Client: The target is the Roadblock/LAMTOR2 domain-containing protein from Ferriphaselus: MSDLNGVTQRLLKQVSGCMGVGVVEIESGLLISVAHNVSYLDEYFVESAAAAAVDIFRGRTVVTIEKLLSDQRGEQVSNLINEVQISTNSTYIFMAPVPGKPHMLLVMVTARKTNLGMGWVALRGALSEIAPHCP

The starting nanobody, numbered sequentially along its chain, is: QVQLVESGGGLVQPGGSLRLSCVDSRSIEKYFSLNWYRQAPGKERELVAALLRRDRTLYADSVKGRFTISRDNAKNTVYLQMRDLKPEDTAVYYCNLNGYSSTEPSPWGQGTQVTVSS

Consultant: All structures and effects on binding here are computed predictions, not measurements.

Client: What does Ser33→Pro + Leu58→Val + Ser102→Gly do to the starting design?

Consultant: It is predicted to be very damaging. Originally, the binder's CDR1 Ser33 rests on target Ile32, and its CDR2 Leu58 on target Glu25, Ile32 and Pro135, while CDR3 Ser102 is peripheral. The variant has no reliable pose, so the cause is unclear.

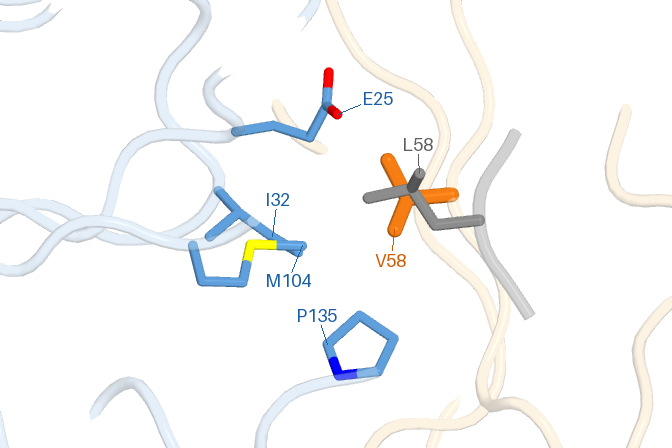
Leu58→Val near target Glu25, Ile32 and Pro135, with the old side chain gray, the new one orange and target residues blue. Dashes in these pictures mark polar contacts in a single prediction; a bond that most other predictions lack is treated as absent in the text.

Client: And Leu52→Ile + Ser101→Gly?

Consultant: The modelled interaction gets much weaker. In CDR2, Leu52 lies against target Leu30 and Ile32, but isoleucine reaches only Leu30, and binder Arg56 loses its salt bridge to target Glu25. Position 101 hardly engages either way. Branching nearer the backbone may suit this hydrophobic patch poorly.

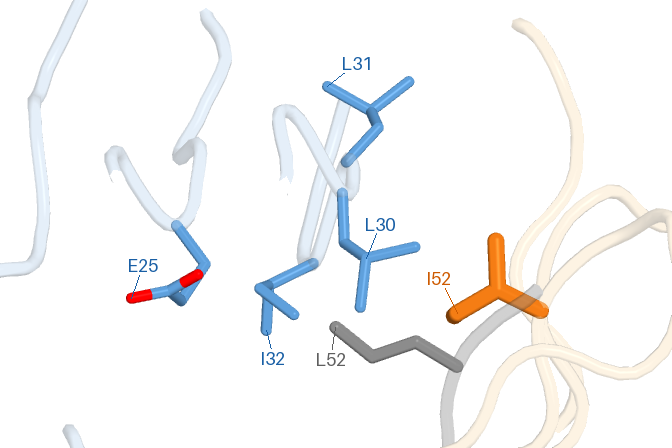
Leu52→Ile beside target Leu30, Leu31 and Ile32.

Client: What about Arg53→Ser + Arg54→Asp?

Consultant: A large predicted loss. Binder Arg53 forms salt bridges with target Glu43 and Glu47, and Arg54 hydrogen-bonds to the backbone of target Ser28. No dependable pose emerges, but making CDR2 less positive plausibly hurts beside an acidic helix.

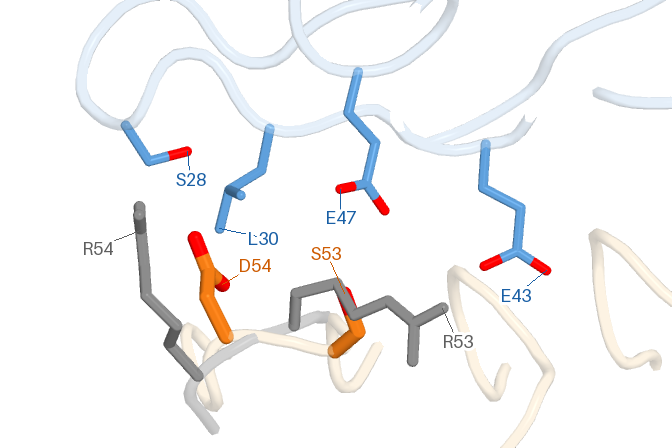
Arg53→Ser + Arg54→Asp laid onto the reference pose, with target Ser28, Leu30, Glu43 and Glu47.

Client: How does Ser33→Gly + Tyr59→Ile + Thr103→Gly fare?

Consultant: It is predicted to weaken binding. Binder positions 59 and 103 only graze the target to begin with. The pose shifts, and binder residues 32, 33 and 52 all stop packing on target Ile32. Uncovering that hydrophobic residue may be the cost.

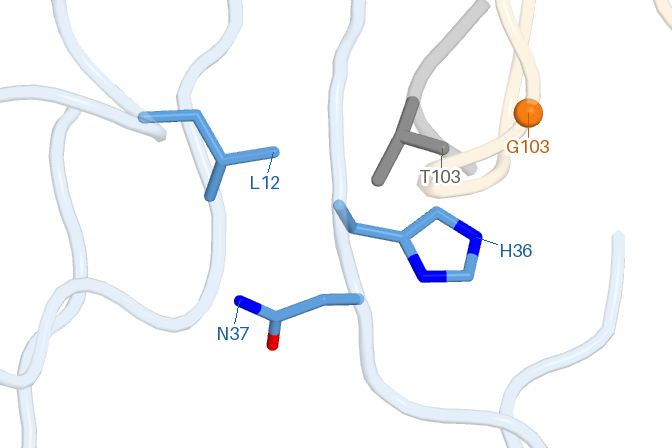
Thr103→Gly near target Leu12, His36 and Asn37.

Client: What happens with Arg54→Ile + Tyr100→Lys + Glu104→Leu?

Consultant: This variant is predicted to bind far more weakly. In CDR3, Tyr100 covers target Glu43, Val46 and Glu47 and hydrogen-bonds to Glu47, whereas lysine engages only Glu43, albeit through a salt bridge. The binder also loses hydrogen bonds from position 54 to target Ser28 and from the backbone at 104 to target Gln9.

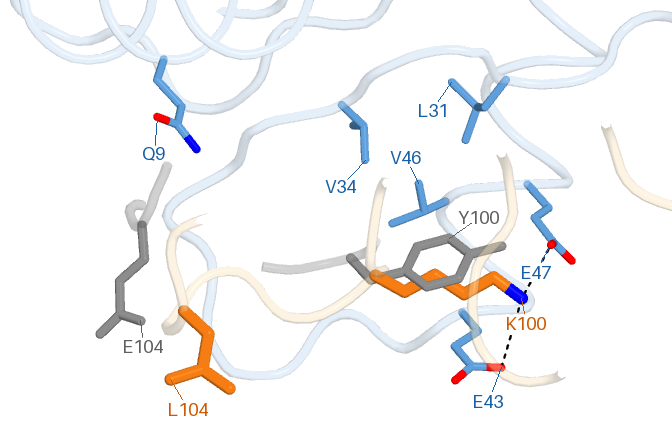
Tyr100→Lys + Glu104→Leu with target Gln9, Glu43, Val46 and Glu47.

Client: And Phe32→Tyr + Asn98→Asp?

Consultant: The pair is predicted to be tolerated, with little change. Binder Tyr32 keeps phenylalanine's packing along the target strand from Leu31 to Val34 and adds a hydrogen bond to Val34's backbone. Binder position 98 trades a hydrogen bond with target Ile32's backbone for one with target Asn5. The starting design remains the reference.

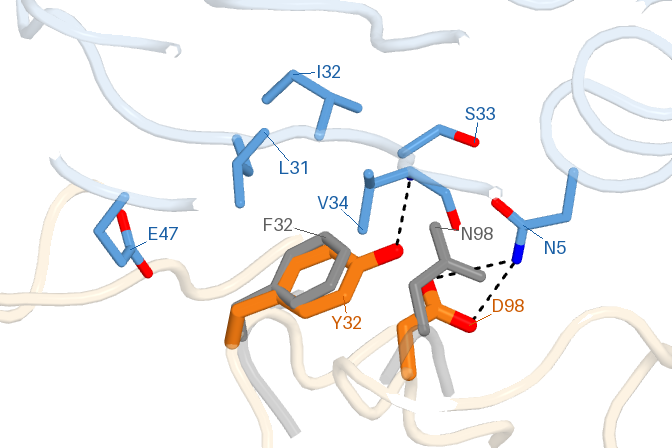
Phe32→Tyr + Asn98→Asp with target Asn5 and Leu31 through Val34.

Client: What does Ala50→Tyr + Pro105→Gly bring?

Consultant: A predicted gain, making this the new reference. Ala50 in CDR2 has no consistent contact, while tyrosine reaches target Ile32 and Pro135 and hydrogen-bonds to the backbone of target His133. Binder position 105 loosens its contact with target Gln9. Filling the space at 50 seems the likelier benefit, though it is not isolated.

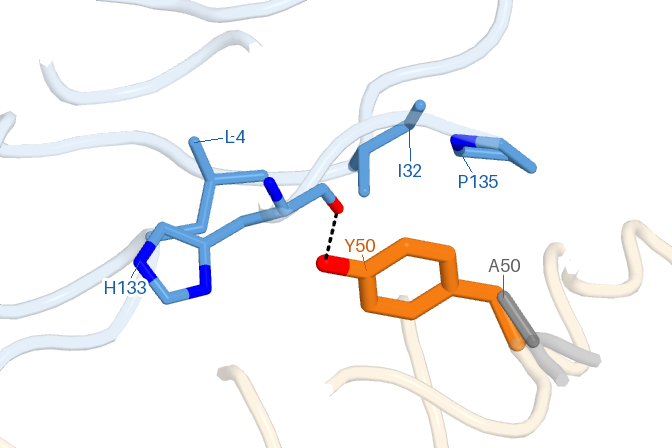
Ala50→Tyr among target Leu4, Ile32, His133 and Pro135.

Client: How about Phe32→Ile + Glu104→Gly + Gly105→Pro?

Consultant: It is predicted to strengthen binding and becomes the reference, with proline restored at 105. The binder's Ile32 covers the same target strand as phenylalanine, and positions 104 and 105 still only brush target Gln9, so these contacts explain little. Nearby, binder Ser33 now packs on target Ile32 and hydrogen-bonds to its backbone, which may help.

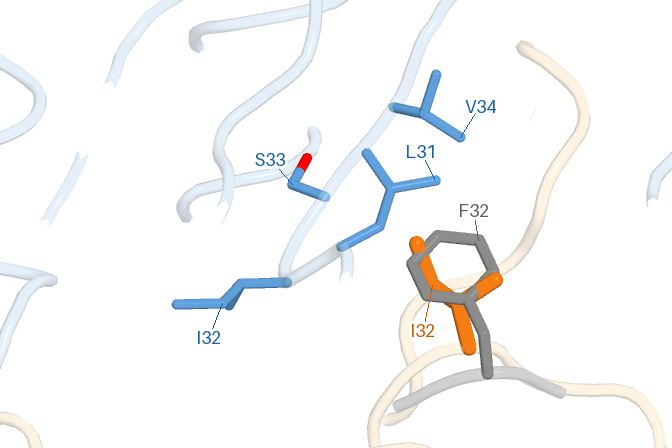
Phe32→Ile against target Leu31, Ile32, Ser33 and Val34.

Client: And Tyr50→Trp + Tyr59→Ala + Gly104→Thr?

Consultant: The modelled interaction weakens sharply. Tryptophan retains tyrosine's contacts with target His133 and Pro135 but leaves target Ile32, and binder Asn98 loses its hydrogen bond to that residue's backbone. Binder positions 59 and 104 shed only faint contacts. The larger ring may fit less well.

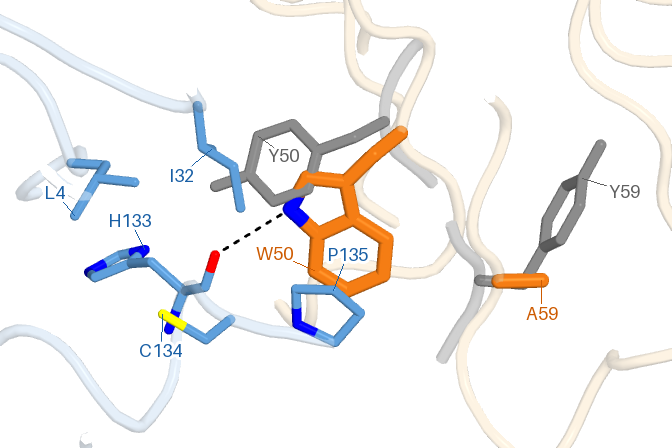
Tyr50→Trp + Tyr59→Ala near target Ile32, His133 and Pro135.

Client: What is the call on Arg56→Asn + Tyr100→Arg?

Consultant: It is predicted to be highly damaging. In the reference, CDR2 Arg56 pairs with target Glu25, and Tyr100 lies on target Glu43 and Glu47. The variant's placement is too uncertain to interpret, but it removes both a charge partner and an aromatic ring.

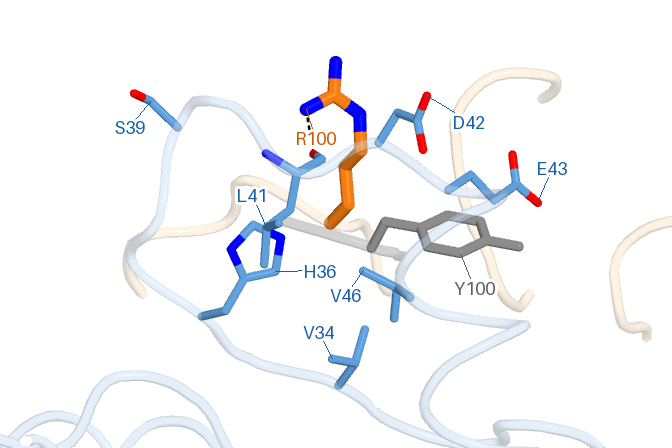
Tyr100→Arg near target Val34, Glu43 and Val46.

Client: What about Arg53→Lys + Leu58→Ile?

Consultant: This variant is predicted to bind more weakly. Isoleucine keeps leucine's contacts with target Glu25 and Pro135, but lysine does not keep arginine's salt bridge to target Glu47. Binder Asn96 and Asn98 also lose hydrogen bonds. Arginine's reach and shape may matter as well as its charge.

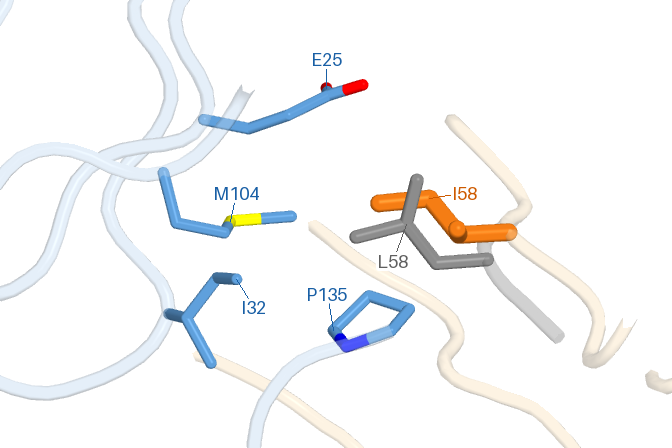
Leu58→Ile with target Glu25, Ile32 and Pro135.

Client: And Ser33→Leu + Asn96→Gly?

Consultant: A substantial predicted loss. Binder Leu33 still touches target Ile32 but lacks serine's hydrogen bond to its backbone, and glycine in CDR3 gives up Asn96's hydrogen bond to target Asp3. Either substitution could be responsible.

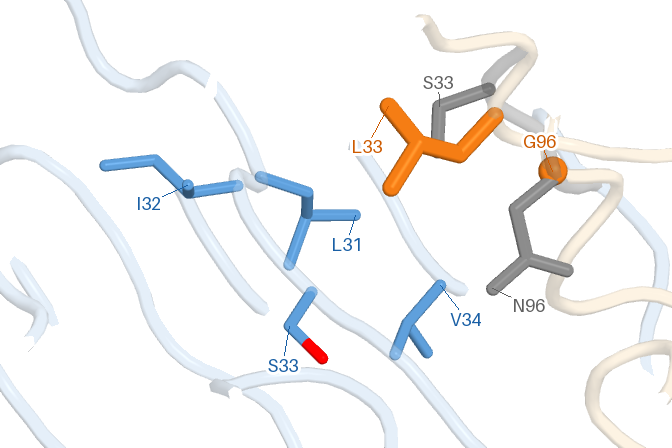
Ser33→Leu + Asn96→Gly near target Leu31 through Val34, with the old binder laid onto the new pose.

Client: How does Ser33→Ile + Leu34→Pro + Gly99→Ser fare?

Consultant: It is predicted to be advantageous and is carried forward as the reference. Binder Ile33 gives up serine's hydrogen bond but packs on both target Leu31 and Ile32, while the binder's own Ile32 lets go of those residues. Binder Tyr31 gains contact with target Glu43 and Glu47. Binder Pro34 and Ser99 make little or no contact, so they may act by reshaping the loops, and no single substitution can take the credit.

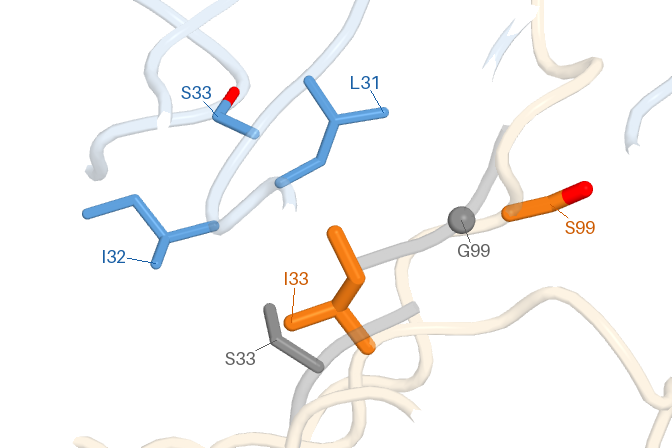
Ser33→Ile + Gly99→Ser with target Leu31, Ile32 and Ser33.

Client: What does Tyr50→Ala + Arg56→His + Ser101→Lys do?

Consultant: It is predicted to weaken binding greatly. Alanine touches target Ile32 but loses tyrosine's hold on target His133 and Pro135. Histidine, shorter and mostly uncharged, forfeits arginine's salt bridges to target Glu25 and Glu27. Binder Lys101 settles against target Glu43, apparently too little compensation.

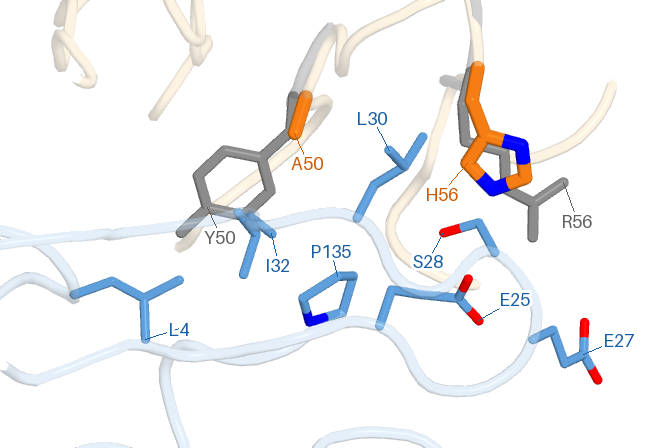
Tyr50→Ala + Arg56→His with target Glu25, Glu27, Ile32 and Pro135.

Client: And Tyr31→Lys + Arg56→Tyr + Tyr100→Glu?

Consultant: The modelled interaction becomes far weaker. Binder Tyr31 spans target Glu43, Tyr44 and Glu47, whereas lysine scarcely reaches Glu43. At binder position 56, a hydrogen bond to target Glu25 replaces the salt bridges. Binder Glu100 keeps only target Val34 of tyrosine's broad footprint and brings negative charge near target Glu43 and Glu47, which probably repel it.

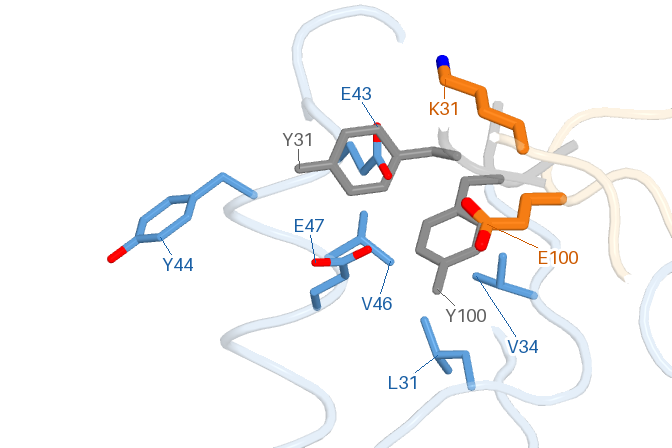
Tyr31→Lys + Tyr100→Glu with target Val34, Glu43, Tyr44 and Glu47.

Client: What about Leu52→Ile + Asn98→Asp + Tyr100→Arg?

Consultant: A large predicted loss, with no trustworthy pose. In the reference, Leu52 meets target Leu30 and Ile32, Asn98 meets target Asn5, and Tyr100 bridges the target's strand and acidic helix. Asp98 appears in a tolerated variant earlier, so suspicion falls more on the other two.

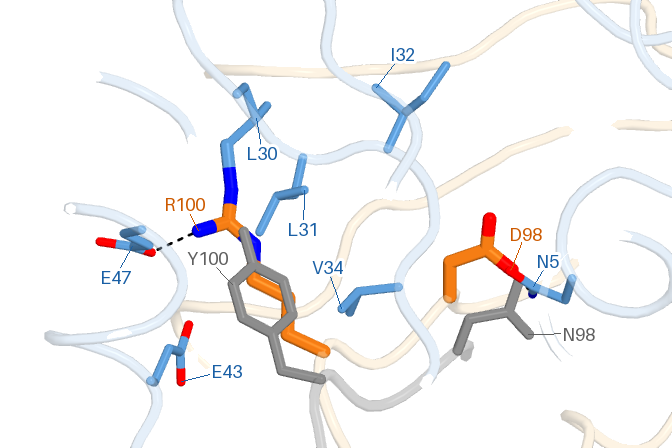
Asn98→Asp + Tyr100→Arg with target Asn5, Leu31, Val34, Glu43 and Glu47.

Client: And Tyr31→Ser + Leu58→Trp?

Consultant: This variant is predicted to bind much more weakly. Serine loses nearly all of tyrosine's contact with the target's acidic helix, and tryptophan keeps target Pro135 but loses Glu25. The binder's framework Tyr37 also parts from target Asp3 and Leu4, suggesting a wider disturbance.

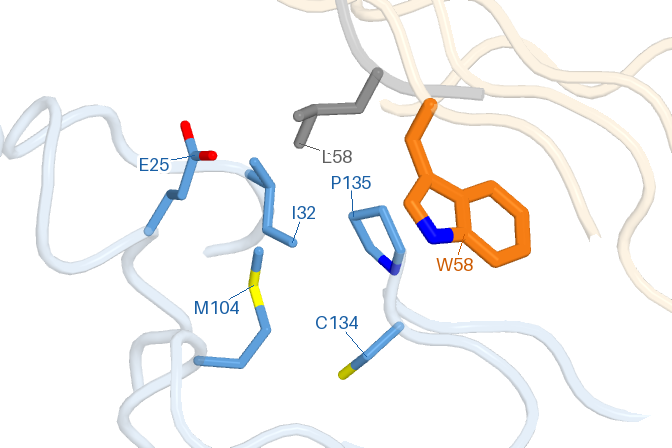
Leu58→Trp near target Glu25, Ile32 and Pro135.

Client: Which design comes out best overall?

Consultant: The one carrying Phe32→Ile + Ser33→Ile + Leu34→Pro + Ala50→Tyr + Gly99→Ser + Glu104→Gly. It has a confidently modelled interface and is predicted to bind far more tightly than the start.

Its sequence is: QVQLVESGGGLVQPGGSLRLSCVDSRSIEKYIIPNWYRQAPGKERELVAYLLRRDRTLYADSVKGRFTISRDNAKNTVYLQMRDLKPEDTAVYYCNLNSYSSTGPSPWGQGTQVTVSS

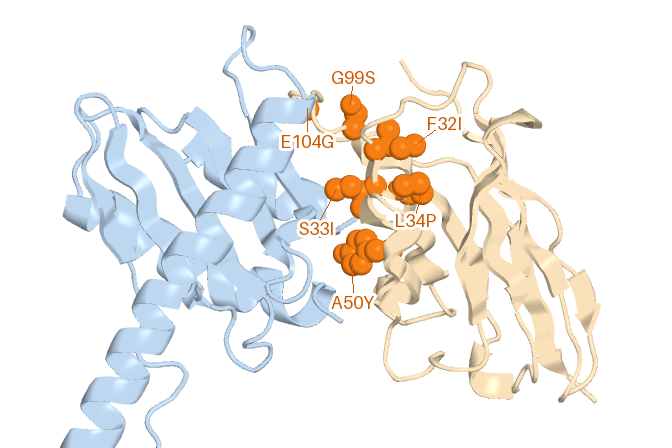
The whole final complex, with the target pale blue, the binder pale orange and side chains that differ from the start as orange spheres.

Client: So what does this target want from a binder?

Consultant: The predictions favor covering the target's hydrophobic Leu30, Leu31 and Ile32 with well-fitting aliphatic side chains, here binder Leu52 and Ile33. Shape seems to count, since variants with isoleucine at 52 or leucine at 33 fare poorly.

They favor tyrosines at binder positions 31 and 100 against the helix bearing target Glu43 and Glu47. At the target's C-terminal end, they favor binder Tyr50 on His133 and Pro135, with Leu58 alongside, while framework Tyr37 links His133 to the target's N-terminal end. Arginines suit the acidic residues, with binder Arg53 and Arg54 facing target Glu47, and Arg56 facing target Glu25 and Glu27.

They disfavor replacing those arginines, putting either charge in place of Tyr100, shrinking Tyr31 or Tyr50, and introducing tryptophan at 50 or 58. Because every variant combines substitutions, these preferences for individual positions remain inferences.